Binder design against an alphaproteobacterial blue light sensor protein

The surface that the binder covered on this blue light sensor protein from Alphaproteobacteria consisted of the side of a helix and the strands next to it. The starting design, an 80-residue minibinder, paired its first strand with a strand near the target's C-terminus and laid its first helix against the target helix. All structures and outcomes described here came from computer predictions, and none from experiment.

Target sequence, possibly one domain of the protein: MLLCRLIYFSRAAIPAGPGALSGDLGRILNASLKNNTRDRITGALIYDRGRFVQVLEGGRSVLNQTYQRIRYDMRHEKVTLTDFCEIPGREFGAWSMAYADAANAGGVGPALIDLEVAPAEVLLEKIRRVTAKGVIAETQEITDRV

Starting binder sequence: GKRTRNFRVNASLIPIFLYFLYSYFFDEEYEFDESIDSEDELVKELKKRLEELEERKGGKDVNVEFKIKGDIIDITIRIN

Backbone model:
Amino acid sequence: MLLCRLIYFSRAAIPAGPGALSGDLGRILNASLKNNTRDRITGALIYDRGRFVQVLEGGRSVLNQTYQRIRYDMRHEKVTLTDFCEIPGREFGAWSMAYADAANAGGVGPALIDLEVAPAEVLLEKIRRVTAKGVIAETQEITDRV
Amino acid sequence: GKRTRNFRVNASLIPIFLYFLYSYFFDEEYEFDESIDSEDELVKELKKRLEELEERKGGKDVNVEFKIKGDIIDITIRIN
Repeated sequence: MLLCRLIYFSRAAIPAGPGALSGDLGRILNASLKNNTRDRITGALIYDRGRFVQVLEGGRSVLNQTYQRIRYDMRHEKVTLTDFCEIPGREFGAWSMAYADAANAGGVGPALIDLEVAPAEVLLEKIRRVTAKGVIAETQEITDRV
Repeated sequence: GKRTRNFRVNASLIPIFLYFLYSYFFDEEYEFDESIDSEDELVKELKKRLEELEERKGGKDVNVEFKIKGDIIDITIRIN
């Protein structure tokens, strides 16, 4: 399989209120886990101060199709693709989808990143840092043998 | 056929995981008690709801095991 990586960011469009946010995120996680397991996609989704940043890893065609579904999801807006490239191996391969929250990351408080101009590697480093502090993830062993 | 799902959950993210759990297994919206505000109580709530999942699915159709290591909960769900 030719592995690709896709990174995007978006603005969350989730109704106000504590239970509404958790409920929508739970439903997003449910759909992502079902679809990603079927399509051999791995990755991470982070939430930070009203914005989503996500990395997806998998085959070129399925990532493209998945991104089209993501663009039309009503739970966010202003979806902006920042990276779609070939990669030599999975970085988040243990997880069909990991979810992390920047508020949960603790420690050094990251400055707000201007997502409109940040290079893709800056977004990837943000994803690495936030997920290192804790996740919800389905763990599995994925072998990318041909 | 039988399926095994393995999850890792950090305790502070338990409310989101409970919404996922209820959506996936029951097609229901979980009603989280917002008065729960400590990680110890979140873990107790998760344990309670995982035991409830086994009961509602009739023990032999779904089996749940979990291990707690600090603020990390590893959960195995076996579906027969």

Each trial made its replacements in the best design so far and was compared with it. Replacements were carried forward only when that design was overtaken.

Trial 1 combined F7I and E34M. The binder's Phe7, in the first strand, had rested against target Glu138, while its loop residue Glu34 had only grazed target Pro18. The pair was predicted to be deleterious. The complex could not be modelled reliably, so the new contacts were unknown. A short, branched isoleucine may have covered less target surface than the ring, although either replacement could have been responsible.

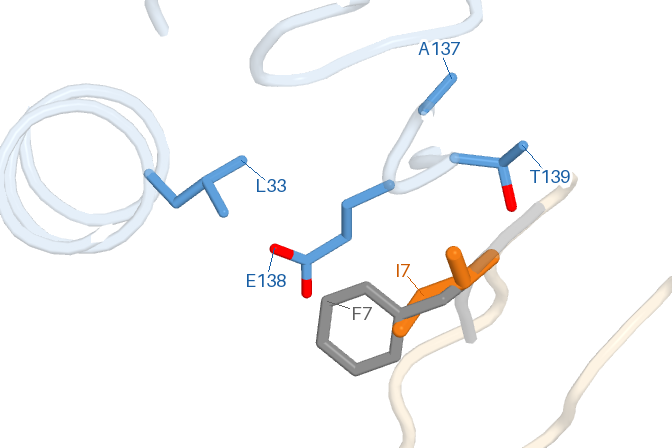
F7I beside target Leu33 and Glu138, with the old side chain gray, the new one orange and target residues blue. In every panel, a dashed line is a polar contact in that particular model; some don't hold up in repeat predictions, and the text doesn't count them.

Trial 2 made F17I and E34I. Phe17, in the binder's first helix, had leaned on target Ile136, and Glu34 still had only its marginal contact. This variant was expected to be a much weaker binder, and its position on the target was uncertain. Isoleucine may have lacked the reach to cover Ile136, but the loss of charge at binder position 34 was not tested separately.

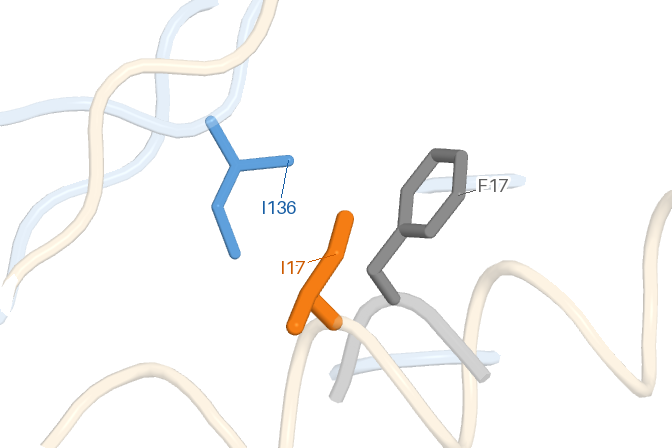
F17I with target Ile136.

In trial 3, F7V came with I16V. Binder Phe7 had met target Glu138, and the helix residue Ile16 had nestled among target Ser22, Leu25, Tyr99 and Ile136. The calculation disfavored the result and gave no dependable binding geometry. Both replacements removed nonpolar bulk, which plausibly left gaps in the interface.

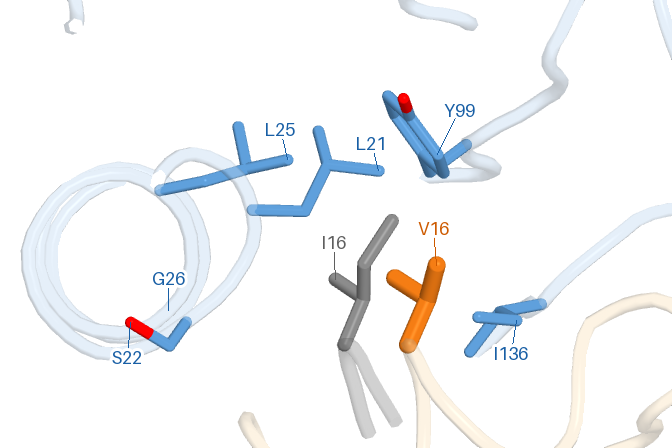
I16V among target Ser22, Leu25, Tyr99 and Ile136.

Trial 4 tried Y24H and E29R. The binder's helix residue Tyr24 had contacted target Asn30 and Lys34, and its loop residue Glu29 had brushed target Arg27. The combination was predicted to be roughly neutral and was not kept. His24 lay against target Asn30 and hydrogen-bonded to it but lost Lys34, while binder Arg29 skimmed target Gly19, Ala20 and Gly23. The gain and loss may have cancelled.

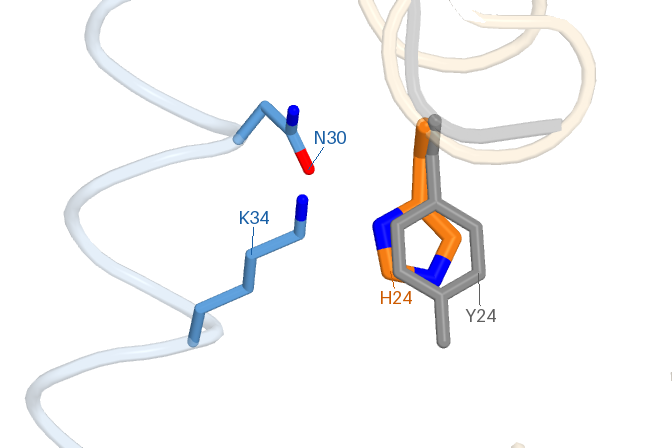
Y24H near target Asn30 and Lys34.

Trial 5 introduced N6H and L13F. Binder Asn6 had tied the first strand to target Thr139 through backbone hydrogen bonds, and Leu13, in the following loop, had sat against target Tyr99, Val135 and Ile136. Together they were expected to hurt badly. No trustworthy arrangement of the two chains emerged. A rigid ring may have crowded the leucine's niche, or histidine may have disturbed the strand pairing.

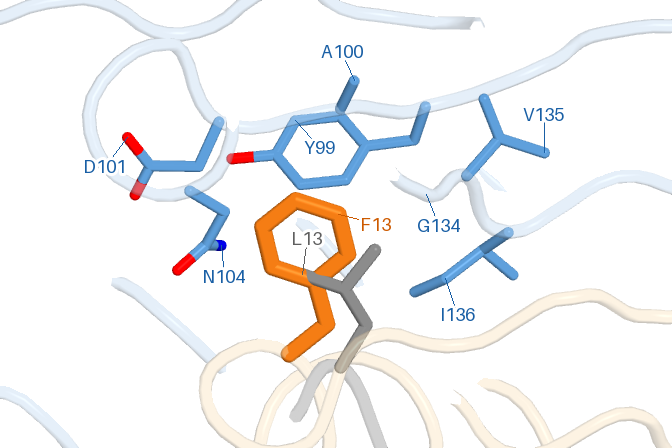
L13F among target Tyr99, Val135 and Ile136.

Trial 6 made F20M and S23Y in the binder's first helix. Phe20 had covered target Gly26, Leu29, Asn30 and Leu33, and Ser23 had hydrogen-bonded to target Asn30. The pair was predicted to be beneficial, and both were carried forward. Met20 kept the same partners, while Tyr23 spread over target Gly26, Arg27 and Asn30 and hydrogen-bonded to Arg27. Binder Arg5 and Phe7 also reached target Leu33, though Tyr24 lost its packing with target Asn30. Glycine leaves a helix surface open to a flat ring, and flexible methionine may have let the neighbors settle, but the two effects were not separated.

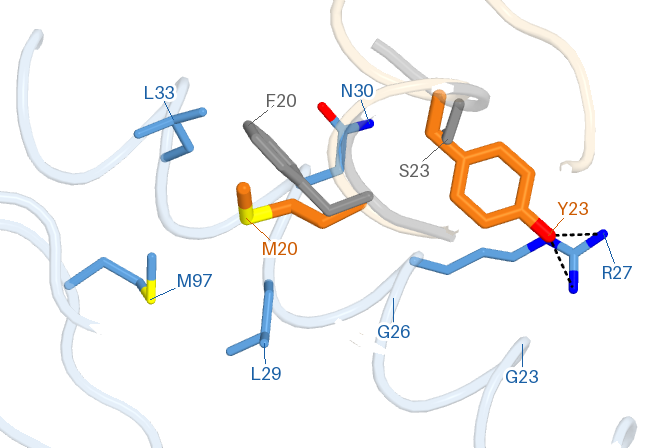
F20M and S23Y along target Gly26, Arg27, Leu29, Asn30 and Leu33.

Trial 7 combined N6Y, M20F and Y24W. In the binder, Asn6 had paired with the backbone of target Thr139, Met20 had covered the target helix from Gly26 to Leu33, and Tyr24 had touched target Leu33 and Lys34. The calculation strongly disfavored this set. Tyr6 lost the backbone bond, Phe20 traded target Gly26 and Asn30 for Ile136, and Trp24 kept only Leu33. Binder Arg5 and Phe7 also left target Leu33, and Ile16 left target Ser22, suggesting that the added bulk had shifted the binder as a whole.

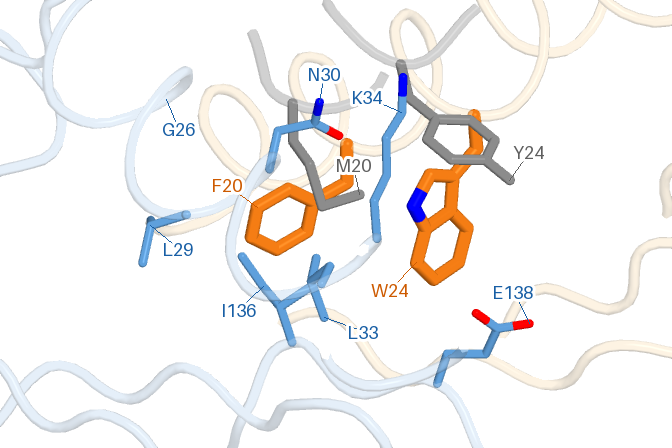
M20F and Y24W near target Leu29, Leu33, Lys34 and Ile136.

Trial 8 paired F7Y with Y23K. Binder Phe7 had lain between target Leu33 and Glu138, and Tyr23 had covered target Gly26, Arg27 and Asn30, with a hydrogen bond to Arg27. A much weaker binder was expected, and the modelled placement was too doubtful to read. Lysine would have removed the ring and brought a positive charge near target Arg27, while the hydroxyl of Tyr7 might have been awkward to bury.

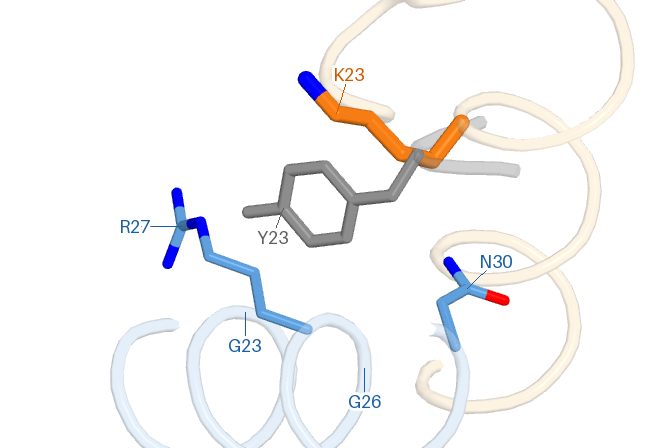
Y23K beside target Gly26, Arg27 and Asn30.

Trial 9 tested Y19W alone, at a binder helix position that had rested on target Ser22 and Gly23. This replacement was predicted to be strongly deleterious. Without a reliable complex the cause could only be inferred, but the helices probably lay too close over these small residues to admit tryptophan's wider ring system.

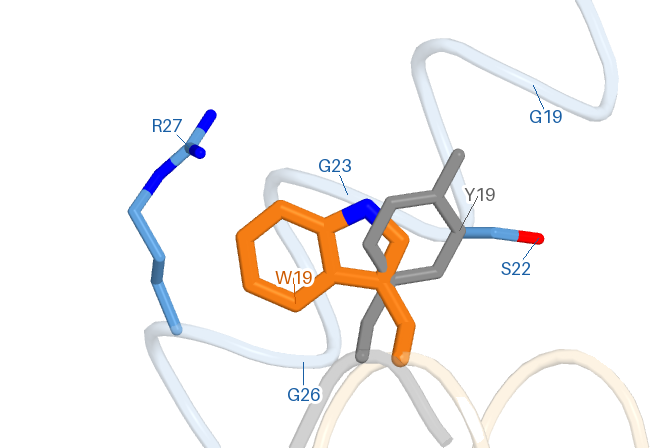
Y19W over target Ser22 and Gly23.

Trial 10 made K2L, R8S and S12K. Binder Lys2 had no lasting contact with the target, Arg8 had bonded backbone to backbone with target Ala137, and the loop residue Ser12 was by then only just within reach of target Asn104. The calculation favored the trio, and all were retained. Leu2 remained free of the target, Ser8 preserved the backbone bond, and Lys12 lay against Asn104. The longer lysine offered a possible explanation, though no replacement was isolated.

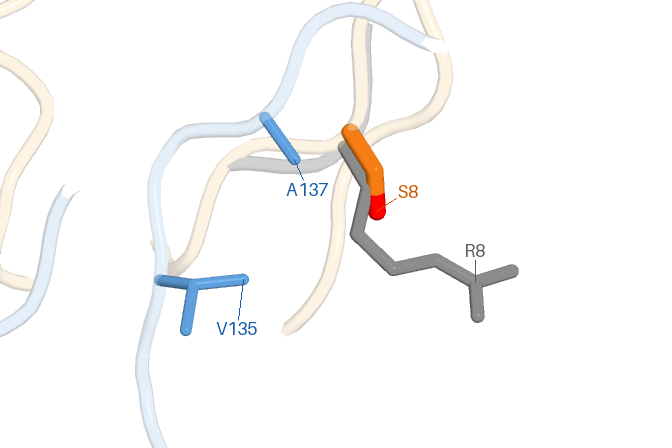
R8S next to target Val135 and Ala137.

Trial 11 brought together R5V, N6D and L13M. The binder's strand residue Arg5 had formed a salt bridge with target Glu138 and a hydrogen bond to the backbone of target Leu33. Asn6 had paired with target Thr139, and Leu13 had touched target Tyr99, Asn104, Val135 and Ile136. The set was expected to hurt severely. Val5 merely rested on Glu138, which now formed a salt bridge with binder Arg3, and Met13 kept only Val135 and Ile136. Binder positions 6, 8 and 10 all lost their backbone bonds to the target. This unzipping was the likely cause, perhaps prompted by placing Asp6 near the acidic Glu138.

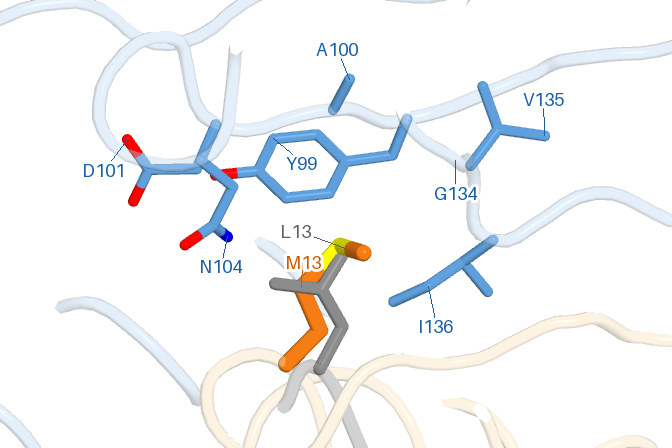
L13M near target Tyr99, Asn104, Val135 and Ile136.

Trial 12 involved V9M and M20R. Binder Val9, in the first strand, had contacted target Ile136, and Met20 had filled a site formed by target Gly26, Leu29, Asn30, Leu33 and Met97. The pair was heavily disfavored by the calculation, which could not place the binder with any certainty. Burying arginine's charge in a largely nonpolar site would be costly, and methionine may also have been too long for position 9.

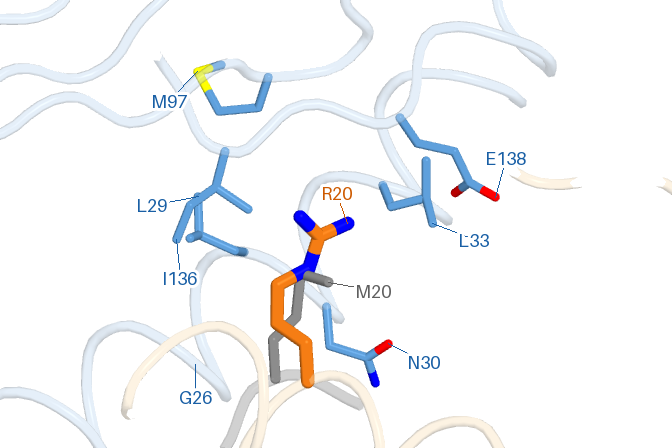
M20R facing target Leu29, Leu33 and Met97.

Trial 13 made I73V in the binder's third strand, where the isoleucine had no persistent target partner. It was predicted to be about neutral and was not adopted. Valine also stayed clear of the target, and the fold apparently tolerated the loss of a methyl group.

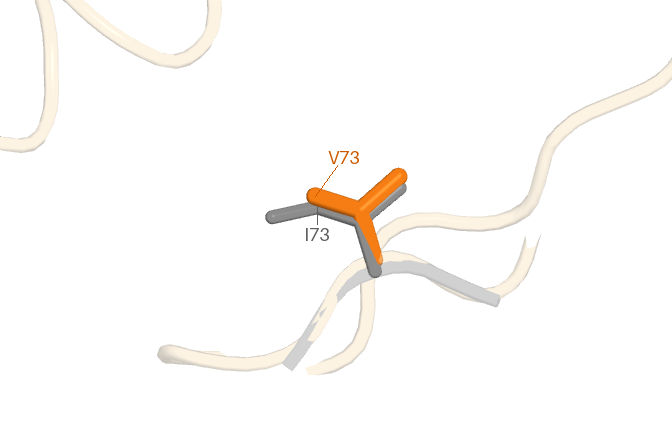
I73V, with no target residue close enough to be drawn.

Trial 14 combined R5F and D40S. Binder Arg5 had held its salt bridge to target Glu138 and its bond to the backbone of target Leu33, while Asp40, in the second helix, had stood apart from the target. The variant was expected to be a stronger binder and became the best design so far. Phe5 settled against Leu33, and Ser40 made no regular contact. Binder Arg3 gained a hydrogen bond to the Leu33 backbone, and Asn6 added one to target Thr139. Arg3 seemed to have taken over the polar role, leaving position 5 free for nonpolar packing, although a contribution from D40S could not be excluded.

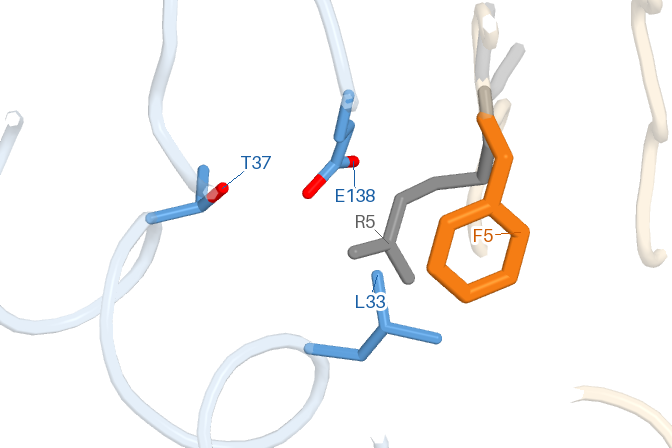
R5F near target Leu33, Thr37 and Glu138.

Trial 15 changed the same binder position with F5M, exchanging the ring that had lain on target Leu33. The replacement was expected to help and was kept. Met5 touched the same leucine, so the contacts did not explain the gain. A flexible side chain may simply have fitted more closely.

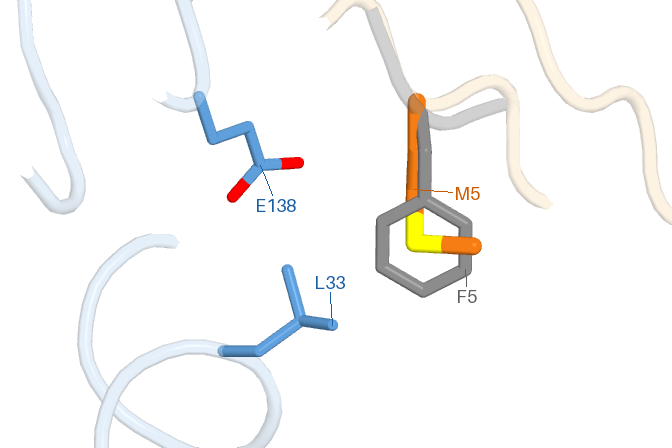
F5M beside target Leu33 and Glu138.

Trial 16 made R3F, K12D and I16L. Binder Arg3 had lain against target Leu33, bonded to its backbone and formed a salt bridge with target Glu138. Lys12 had contacted target Asn104, and Ile16 had met target Ser22, Leu25, Tyr99 and Ile136. The combination was predicted to be highly deleterious. Phe3 only grazed target Gln140, Asp12 drew back from Asn104, and Leu16 exchanged Ser22 for target Leu29. New contacts from binder Tyr24 to target Asn30 and binder Phe32 to target Leu21 apparently could not offset these losses.

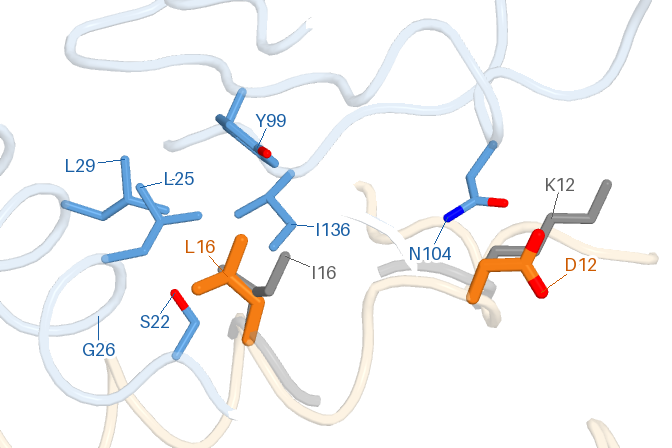
I16L and K12D with target Ser22, Leu25, Leu29, Tyr99, Asn104 and Ile136.

Trial 17 tested R3N by itself, replacing the binder arginine that had linked target Leu33 and Glu138. The calculation disfavored it. Asn3 had no stable partner on the target, probably because it lacked both the length to reach the Leu33 backbone and the charge to pair with Glu138.

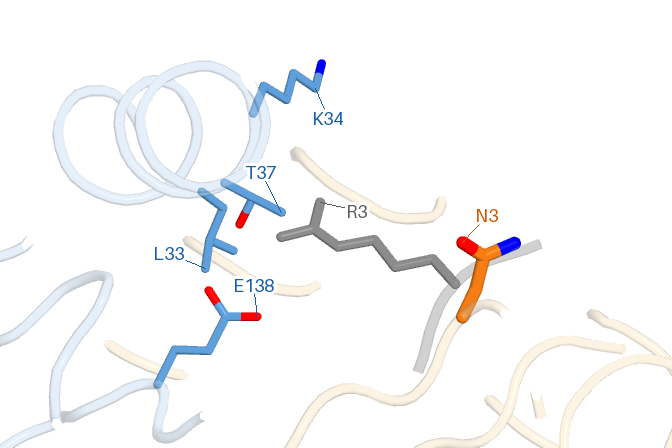
R3N near target Leu33 and Glu138.

Trial 18 paired R3P with S8N. Binder Arg3 had the same links to target Leu33 and Glu138, and Ser8 had bonded to the backbone of target Ala137. The result was expected to be a weaker binder. Asn8 kept that bond, whereas Pro3 lost hold of the target. Given trial 17, removal of the arginine was the likelier cause.

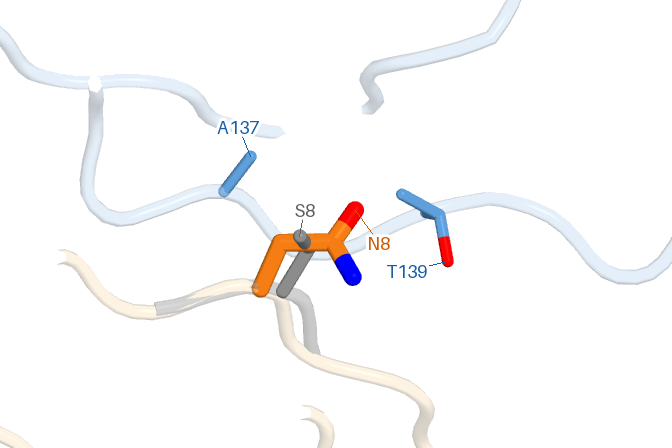
S8N beside target Ala137 and Thr139.

The best design overall came from trial 15 and differed from the start by K2L, R5M, R8S, S12K, F20M, S23Y and D40S. It was predicted to be a much stronger binder than the starting design, and its interface was modelled with confidence.

Final binder sequence: GLRTMNFSVNAKLIPIFLYMLYYYFFDEEYEFDESIDSESELVKELKKRLEELEERKGGKDVNVEFKIKGDIIDITIRIN

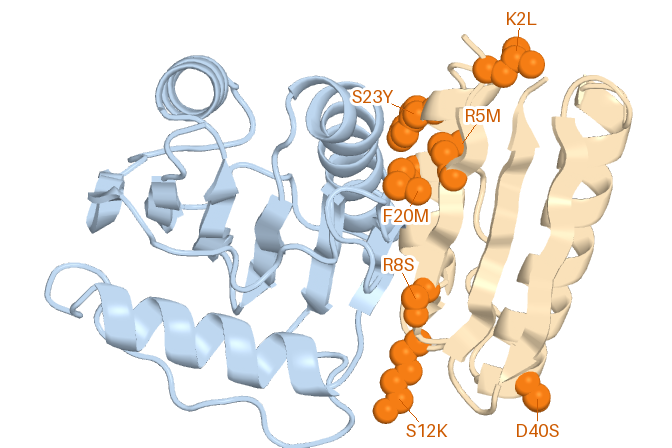
The whole final complex, with the target pale blue, the binder pale orange and side chains that differ from the start as orange spheres.

Overall, the predictions favored a binder strand that paired through positions 6, 8 and 10 with the backbone of target Thr139, Ala137 and Val135. Position 8 kept its bond with several side chains, whereas every variant that replaced Asn6 was strongly disfavored, always alongside other replacements. At the start of this strand, the calculation preferred arginine at position 3 to link target Leu33 and Glu138, and methionine over phenylalanine at position 5 to cover Leu33.

The favored designs also kept a close-fitting nonpolar center, with binder Val9, Leu13, Ile16 and Phe17 around target Ile136, and Phe7 and Met20 against target Leu33 and Met97. They laid Tyr19 and Tyr23 over the glycine-bearing face of the target helix and Lys12 against target Asn104. The predictions argued against tryptophan at binder position 19 and against losing Arg3. Less certainly, since these came in combinations, they argued against resizing the central nonpolar side chains or placing a positive charge at position 20 or 23.